Client: Which surface does this nanobody cover on the hemerythrin-like domain-containing protein from Thermoflexus?

Target: MEPNGSLPAIAAALRAEHRLLRQMIARMADWLTEDVPPEALKERGRMLFEALEDHARYEEEELFAHLRKRSPQARRLVEMMELVHEEVRETLRAALGSPDPREDLWTLLQLSQEHFDVEEKEVFPLAEEPSEMRPPQEGSPCLT

Starting nanobody: EVQLVESGGGLVQAGGSLRLSCVASGITYSFQPRAWYRQPPGNERDWVATIPFRKTYYADSVKGRFTVSRDNAKNTLYLQMNSLEPEDTATYYCWDWLYDIWGQGTLVTVSS

Backbone model:
Amino acid sequence: MEPNGSLPAIAAALRAEHRLLRQMIARMADWLTEDVPPEALKERGRMLFEALEDHARYEEEELFAHLRKRSPQARRLVEMMELVHEEVRETLRAALGSPDPREDLWTLLQLSQEHFDVEEKEVFPLAEEPSEMRPPQEGSPCLT
Amino acid sequence: EVQLVESGGGLVQAGGSLRLSCVASGITYSFQPRAWYRQPPGNERDWVATIPFRKTYYADSVKGRFTVSRDNAKNTLYLQMNSLEPEDTATYYCWDWLYDIWGQGTLVTVSS
Repeated sequence: MEPNGSLPAIAAALRAEHRLLRQMIARMADWLTEDVPPEALKERGRMLFEALEDHARYEEEELFAHLRKRSPQARRLVEMMELVHEEVRETLRAALGSPDPREDLWTLLQLSQEHFDVEEKEVFPLAEEPSEMRPPQEGSPCLT
Repeated sequence: EVQLVESGGGLVQAGGSLRLSCVASGITYSFQPRAWYRQPPGNERDWVATIPFRKTYYADSVKGRFTVSRDNAKNTLYLQMNSLEPEDTATYYCWDWLYDIWGQGTLVTVSS
């Protein structure tokens, strides 16, 4: 499927998905404090992960692939984001293989929230700005 | 109040097709994840299909025969069921992950 418009439009869609995913993370956090059976936690966690993975793949394919070509700084940043995506995948696999998934699921939620914070502050602004050749304005955190 | 209402179930001959609908009201995000489950007579409720944002996921038993989709403008989730088999006989449920709520279910009976 082709991208839906320009990089700023892609970033806007990703920000909207972050708002929903943060709500889902909050809901999962509530379940982790409740008396929910481990198998139900795993099923709910798997579905949260499917949403996270769908989101992450769209980021990698439609945003990161373009940003990595923009500058060495952008390349290093998106490579770090991709490593966090892999860490999230590994954490879910550990949770699904555990008789008590709570600690791994909690780790997954914390990693995902921190990851979203970095993307919103450092990555999405790069997509929302014109090429690096335009004159500097109020500093982009990534360019200053 | 969040509500999910399934429809489209009925009696169909093996090899036939049905399209189920799940209309949501009171949900915050039109793209919020919902899933199809089914409960065969005398058995536990089994996951069938999910569409989180853009990608679709299916239970192995329905891959290639069932298609999940949605219309965000109508807050409606669909399940297109083709090449139906008697073992597809079940009550089909829509589930909303965020609110942890179920619809009332719609019965599908596939006769041989």

Consultant: A helical face, where hydrophobic Leu20, Met24, Trp31 and Met47 lie among charged residues such as Glu17, Glu50 and Asp54. The binder's CDR2 loop meets the acidic patch, while CDR3 covers the methionines. All structures and outcomes here are computed, not measured. Numbering is sequential along each chain.

Client: Does the binder gain or lose affinity with p.Arg54Tyr/p.Trp95Val?

Consultant: It loses much of its predicted affinity. Arg54 in CDR2 normally forms salt bridges with target Glu17 and Asp54, and Trp95 in CDR3 rests on target Met47. Losing charge or bulk could explain it, but the variant cannot be placed reliably.

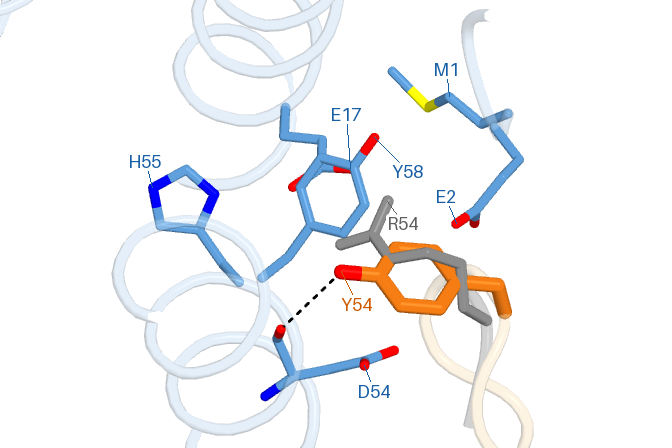
Substitution p.Arg54Tyr near target Glu17 and Asp54, with the old side chain gray, the new orange and target residues blue. These views use one predicted model apiece and draw its polar contacts as dashes; the text counts only contacts that most of the models share.

Client: Does p.Arg54Met/p.Tyr57Asn undermine what the running best does well?

Consultant: Yes, predicted binding falls sharply, with no dependable pose. Tyr57 in CDR2 originally touches target Glu50. Methionine cannot reproduce the arginine's salt bridges, a plausible cause, though neither substitution is isolated.

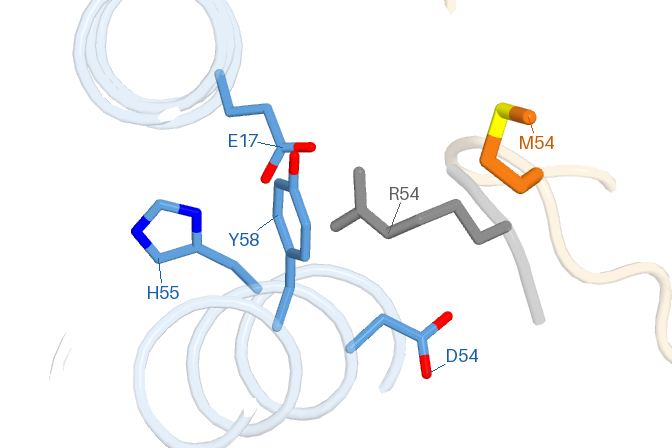
Substitution p.Arg54Met near target Glu17, Asp54 and Tyr58.

Client: Would p.Pro52Lys/p.Arg54Trp/p.Tyr57Asn leave binding unaffected?

Consultant: No, modelled binding drops steeply. A long, charged lysine replaces the CDR2 proline lying against target Glu50 and Ala51, and the binder again loses Arg54. The new contacts are uncertain, but a nearby positive charge apparently cannot compensate.

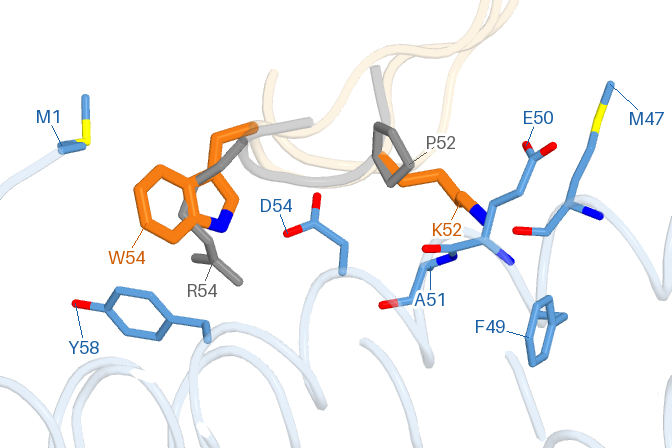
Substitutions p.Arg54Trp/p.Pro52Lys overlaid on the earlier pose, near target Glu50, Ala51 and Asp54.

Client: Is p.Tyr57Asn/p.Trp97Phe likely to make the binder stickier?

Consultant: Yes, it is predicted to be far stickier and becomes the running best. Binder Asn57 adds a hydrogen bond to target Glu50. In CDR3, Phe97 gives up tryptophan's hydrogen bond to the target Arg44 backbone but still nestles among Met24, Arg27, Trp31, Met47 and Leu48. The new bond, a better-fitting ring or both may be responsible.

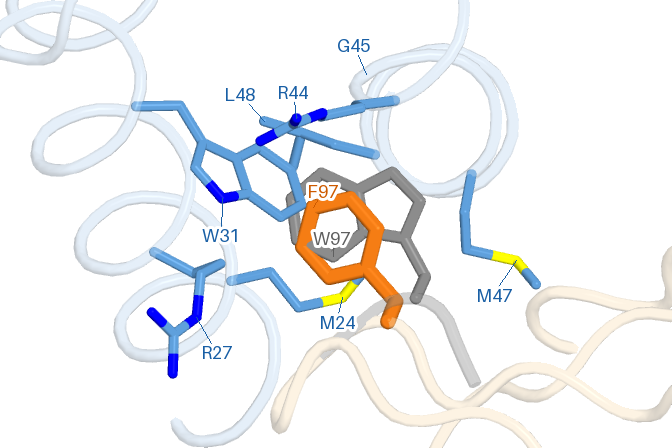
Substitution p.Trp97Phe among target Met24, Trp31 and Met47.

Client: Does p.Pro33Ala/p.Phe97Ile gain or lose affinity against that design?

Consultant: It loses heavily in the prediction. Pro33 in CDR1 touches target Leu20, Met24 and Met47, whereas alanine only grazes Met24. Binder Ile97 loses target Arg27, Trp31 and Leu48. Both smaller side chains seem to leave hydrophobic surface uncovered.

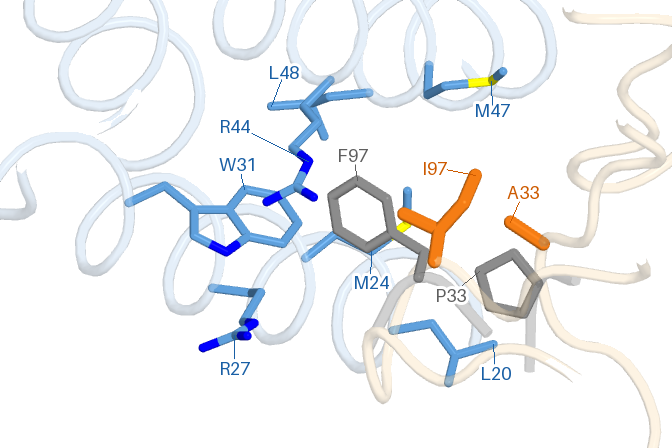
Substitutions p.Phe97Ile/p.Pro33Ala near target Leu20, Met24 and Trp31.

Client: Does p.Phe53Thr/p.Asp100His undermine the running best?

Consultant: Yes, computed binding suffers badly. Phe53 in CDR2 lies against target Glu17, Leu20, Leu21, Ala51 and Asp54, while threonine offers only a hydrogen bond to Asp54. His100 in CDR3 gains a hydrogen bond to target Arg44, but the lost packing probably outweighs it.

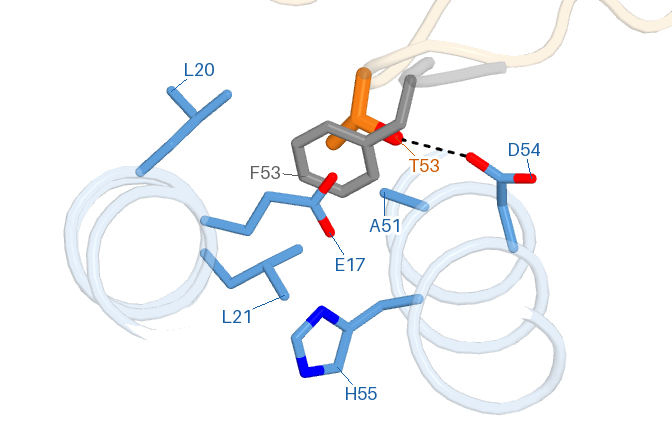
Substitution p.Phe53Thr near target Leu20, Leu21 and Asp54.

Client: Is it true that p.Phe31Met/p.Pro52Ser/p.Leu98Ile leaves binding unaffected?

Consultant: No, predicted binding rises, and all three are carried forward. Binder Ser52 adds a hydrogen bond to target Asp54. Met31 in CDR1 only brushes target Leu20, where phenylalanine covers it and Ala16. Ile98 in CDR3 keeps leucine's contacts with target Gln23, Met24 and Arg27. No single substitution can take the credit.

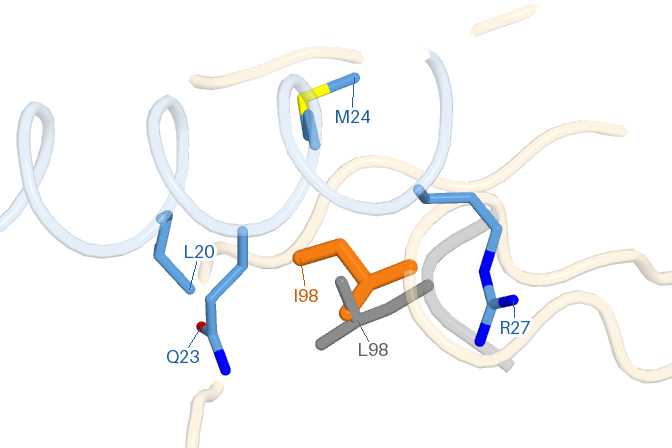
Substitution p.Leu98Ile beside target Gln23, Met24 and Arg27.

Client: Is p.Ser30Gly/p.Ser52Tyr likely to make it stickier?

Consultant: Yes, tighter binding is expected, making this the running best. Binder Tyr52 trades serine's hydrogen bond for a ring across target Met47, Glu50 and Ala51, and binder Lys55 gains a salt bridge to Glu50. Both may help. Position 30 in CDR1 makes no lasting contact either way, though glycine could affect loop shape.

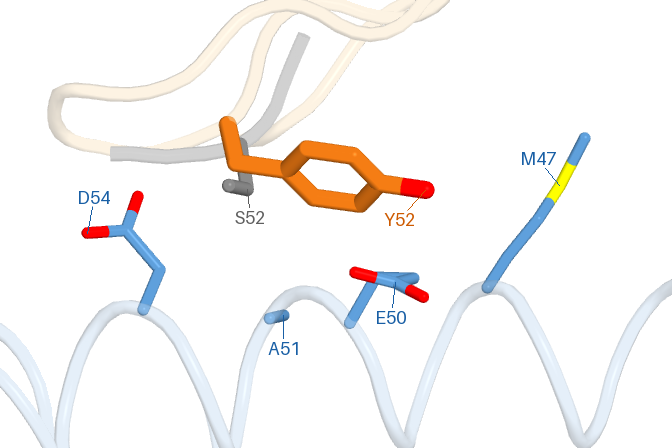
Substitution p.Ser52Tyr beside target Met47, Glu50 and Ala51.

Client: Does affinity rise or fall with p.Trp95Met/p.Phe97Tyr?

Consultant: Predicted affinity falls a long way. Binder Met95 loses tryptophan's hold on target Trp31 and Met47, and binder Tyr97 touches only Met47. Its hydroxyl may be awkward to bury. New salt bridges from binder Asp100 to target Arg27 and Arg44 apparently cannot replace the aromatic packing.

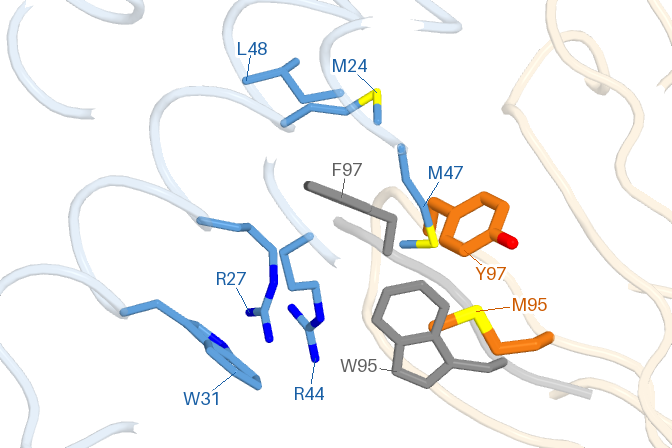
Substitutions p.Phe97Tyr/p.Trp95Met near target Trp31 and Met47.

Client: Does p.Tyr52His/p.Ile98Leu undermine the running best?

Consultant: Yes, modelled binding is far weaker. Both positions keep their target partners, so the contacts explain little. Elsewhere, the salt bridge from binder Lys55 to target Glu50 disappears, which may contribute.

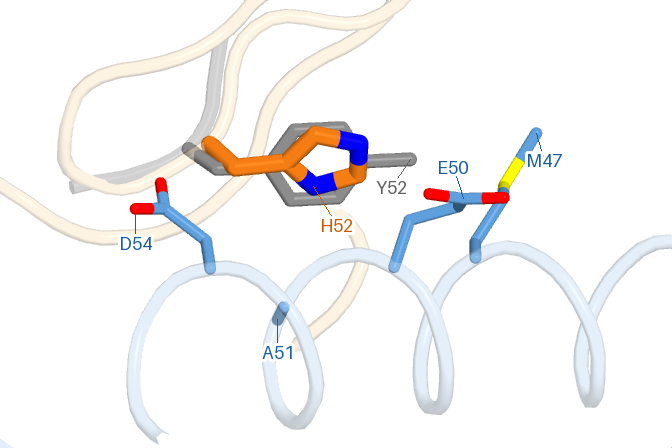
Substitution p.Tyr52His beside target Met47, Glu50 and Ala51.

Client: Would binding be unaffected by p.Tyr52His/p.Phe97Gly/p.Ile98Leu?

Consultant: No, a large drop is predicted, and the pose is unresolved. On top of the previous pair, glycine removes the ring that sits among target Met24, Trp31 and Met47, probably leaving a gap.

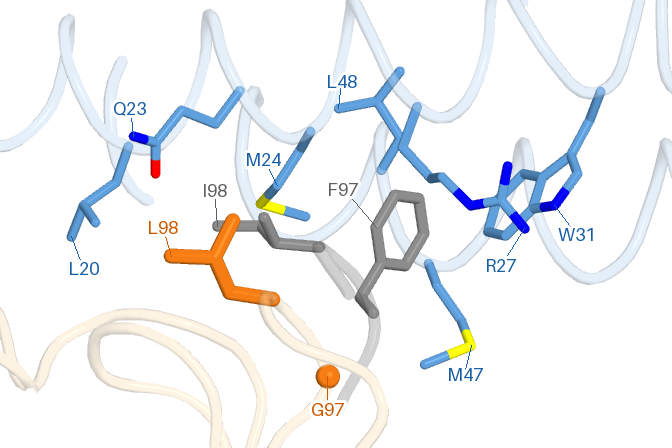
Substitutions p.Ile98Leu/p.Phe97Gly near target Gln23, Met24 and Trp31.

Client: Is p.Tyr52Asn/p.Lys55Leu/p.Phe97Trp likely to be stickier?

Consultant: No, it is expected to be much less sticky. Binder Trp97 reaches further, to target Met28 and Leu48. In CDR2, however, Asn52 swaps much of the ring's packing for a hydrogen bond to the target Met47 backbone, Leu55 cannot form a salt bridge with target Glu50, and hydrogen bonds to target Asp54 vanish. A loosened CDR2 may be the cause.

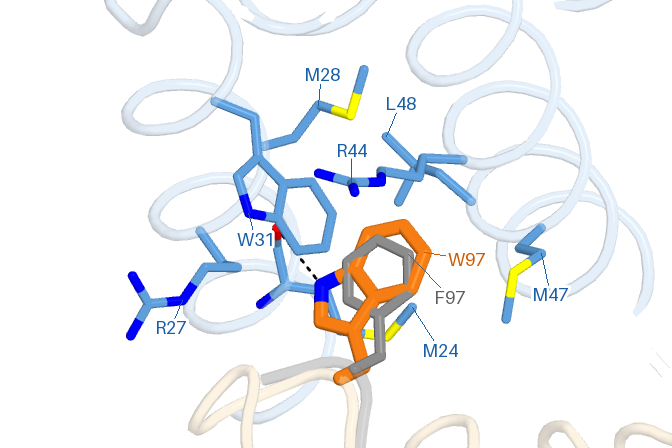
Substitution p.Phe97Trp among target Met24, Met28 and Trp31.

Client: Does p.Arg54Ser/p.Phe97Thr gain or lose affinity?

Consultant: It loses a great deal of computed affinity, and no trustworthy pose emerges. Small polar residues replace both the charge facing target Glu17 and Asp54 and the ring between the target's methionines, presumably weakening both loops' grip.

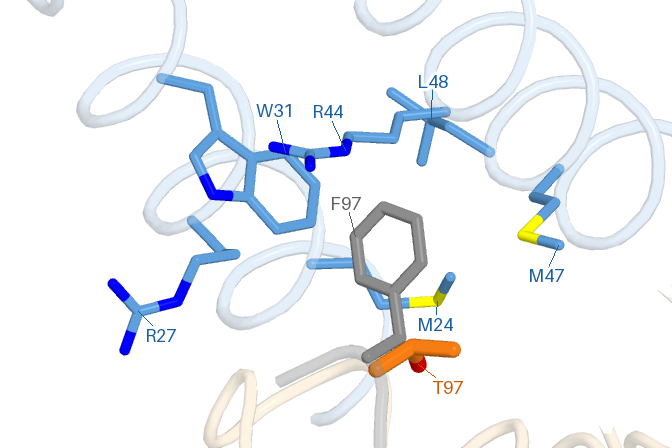
Substitution p.Phe97Thr overlaid on the earlier pose, near target Met24, Trp31 and Met47.

Client: Does p.Tyr29Ile/p.Tyr99Gln undermine binding?

Consultant: No, it keeps pace in the prediction, and the running best stays. Ile29 in CDR1 loses tyrosine's contact with target Leu20. Gln99 in CDR3 makes a backbone hydrogen bond to target Arg27, which tyrosine only skims. These effects may be minor or may cancel.

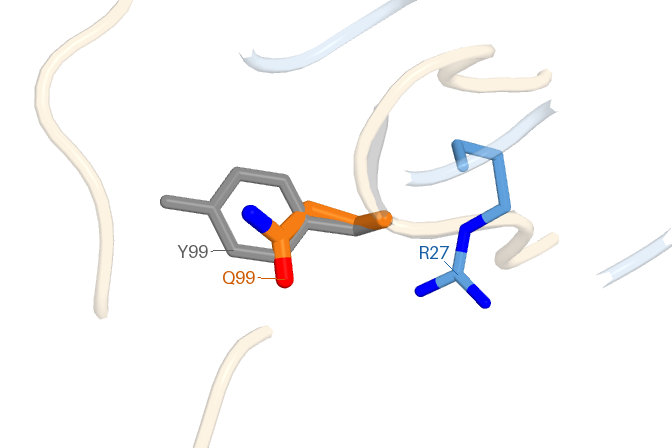
Substitution p.Tyr99Gln beside target Arg27.

Client: Would p.Tyr52Ala/p.Phe97Leu leave binding as it is?

Consultant: No, predicted binding drops sharply. Binder Ala52 loses target Met47 and Glu50, binder Leu97 loses target Arg44 and Met47, and the binder's Lys55 salt bridge goes. Hydrophobicity without a ring's reach seems insufficient.

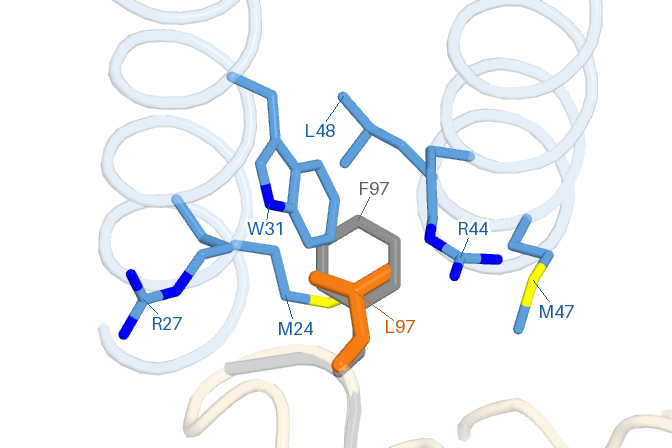
Substitution p.Phe97Leu near target Met24, Arg27 and Trp31.

Client: Might p.Gln32Leu/p.Phe97Gly/p.Ile98Leu make it stickier?

Consultant: No, it is modelled as far less sticky, with no reliable placement. Gln32 in CDR1 hardly meets target Leu20 to begin with, so the binder's missing Phe97 ring is a likelier cause, although its Leu98 may contribute.

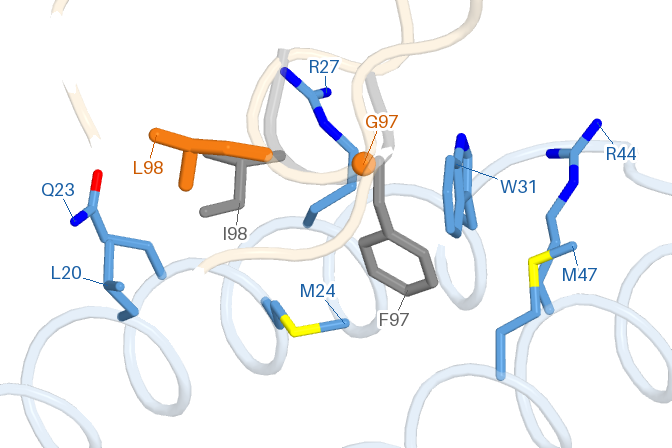
Substitutions p.Phe97Gly/p.Ile98Leu overlaid on the earlier pose, near target Met24, Arg27 and Trp31.

Client: Does p.Phe53Leu/p.Ile98Val gain or lose affinity?

Consultant: The predicted loss is large. Binder Leu53 keeps only target Glu17, giving up Leu20, Leu21, Ala51, Asp54 and His55. Binder Val98 retains isoleucine's contacts, which points to the lost ring without proving it responsible.

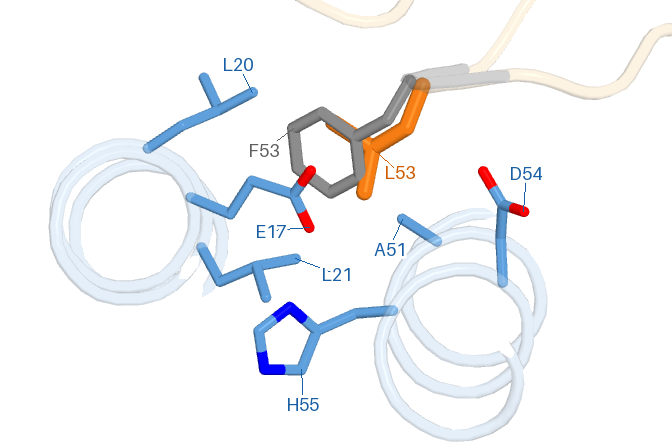
Substitution p.Phe53Leu near target Glu17, Leu21 and His55.

Client: Which design is best overall?

Consultant: The one carrying p.Ser30Gly/p.Phe31Met/p.Pro52Tyr/p.Tyr57Asn/p.Trp97Phe/p.Leu98Ile. It is predicted to bind far better than the start, with a confidently modelled interface.

Final nanobody: EVQLVESGGGLVQAGGSLRLSCVASGITYGMQPRAWYRQPPGNERDWVATIYFRKTNYADSVKGRFTVSRDNAKNTLYLQMNSLEPEDTATYYCWDFIYDIWGQGTLVTVSS

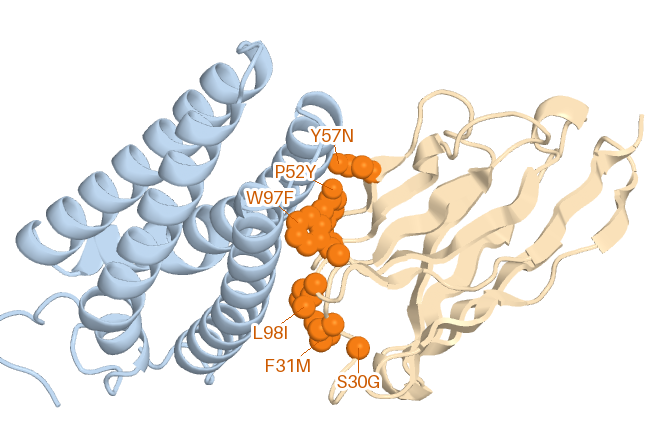
The final complex, with the target pale blue, the binder pale orange and side chains that differ from the start as orange spheres.

Client: What does this target want from a binder?

Consultant: The predictions favor aromatic rings on its hydrophobic patches and positive charges facing its acidic residues. In CDR2, that means Tyr52 over target Met47 and Ala51, Phe53 against target Leu20 and Leu21, Arg54 paired with target Glu17 and Asp54, and Lys55 with target Glu50. In CDR3, it means Trp95 and Phe97 against target Trp31 and Met47, with Ile98 on target Gln23 and Met24. Binder positions 29 to 31 look more tolerant.

The predictions disfavor designs that remove those charges, shrink those rings or replace the binder's Phe97, even when new polar contacts appear. Because the substitutions come in groups, each single-position preference remains an inference.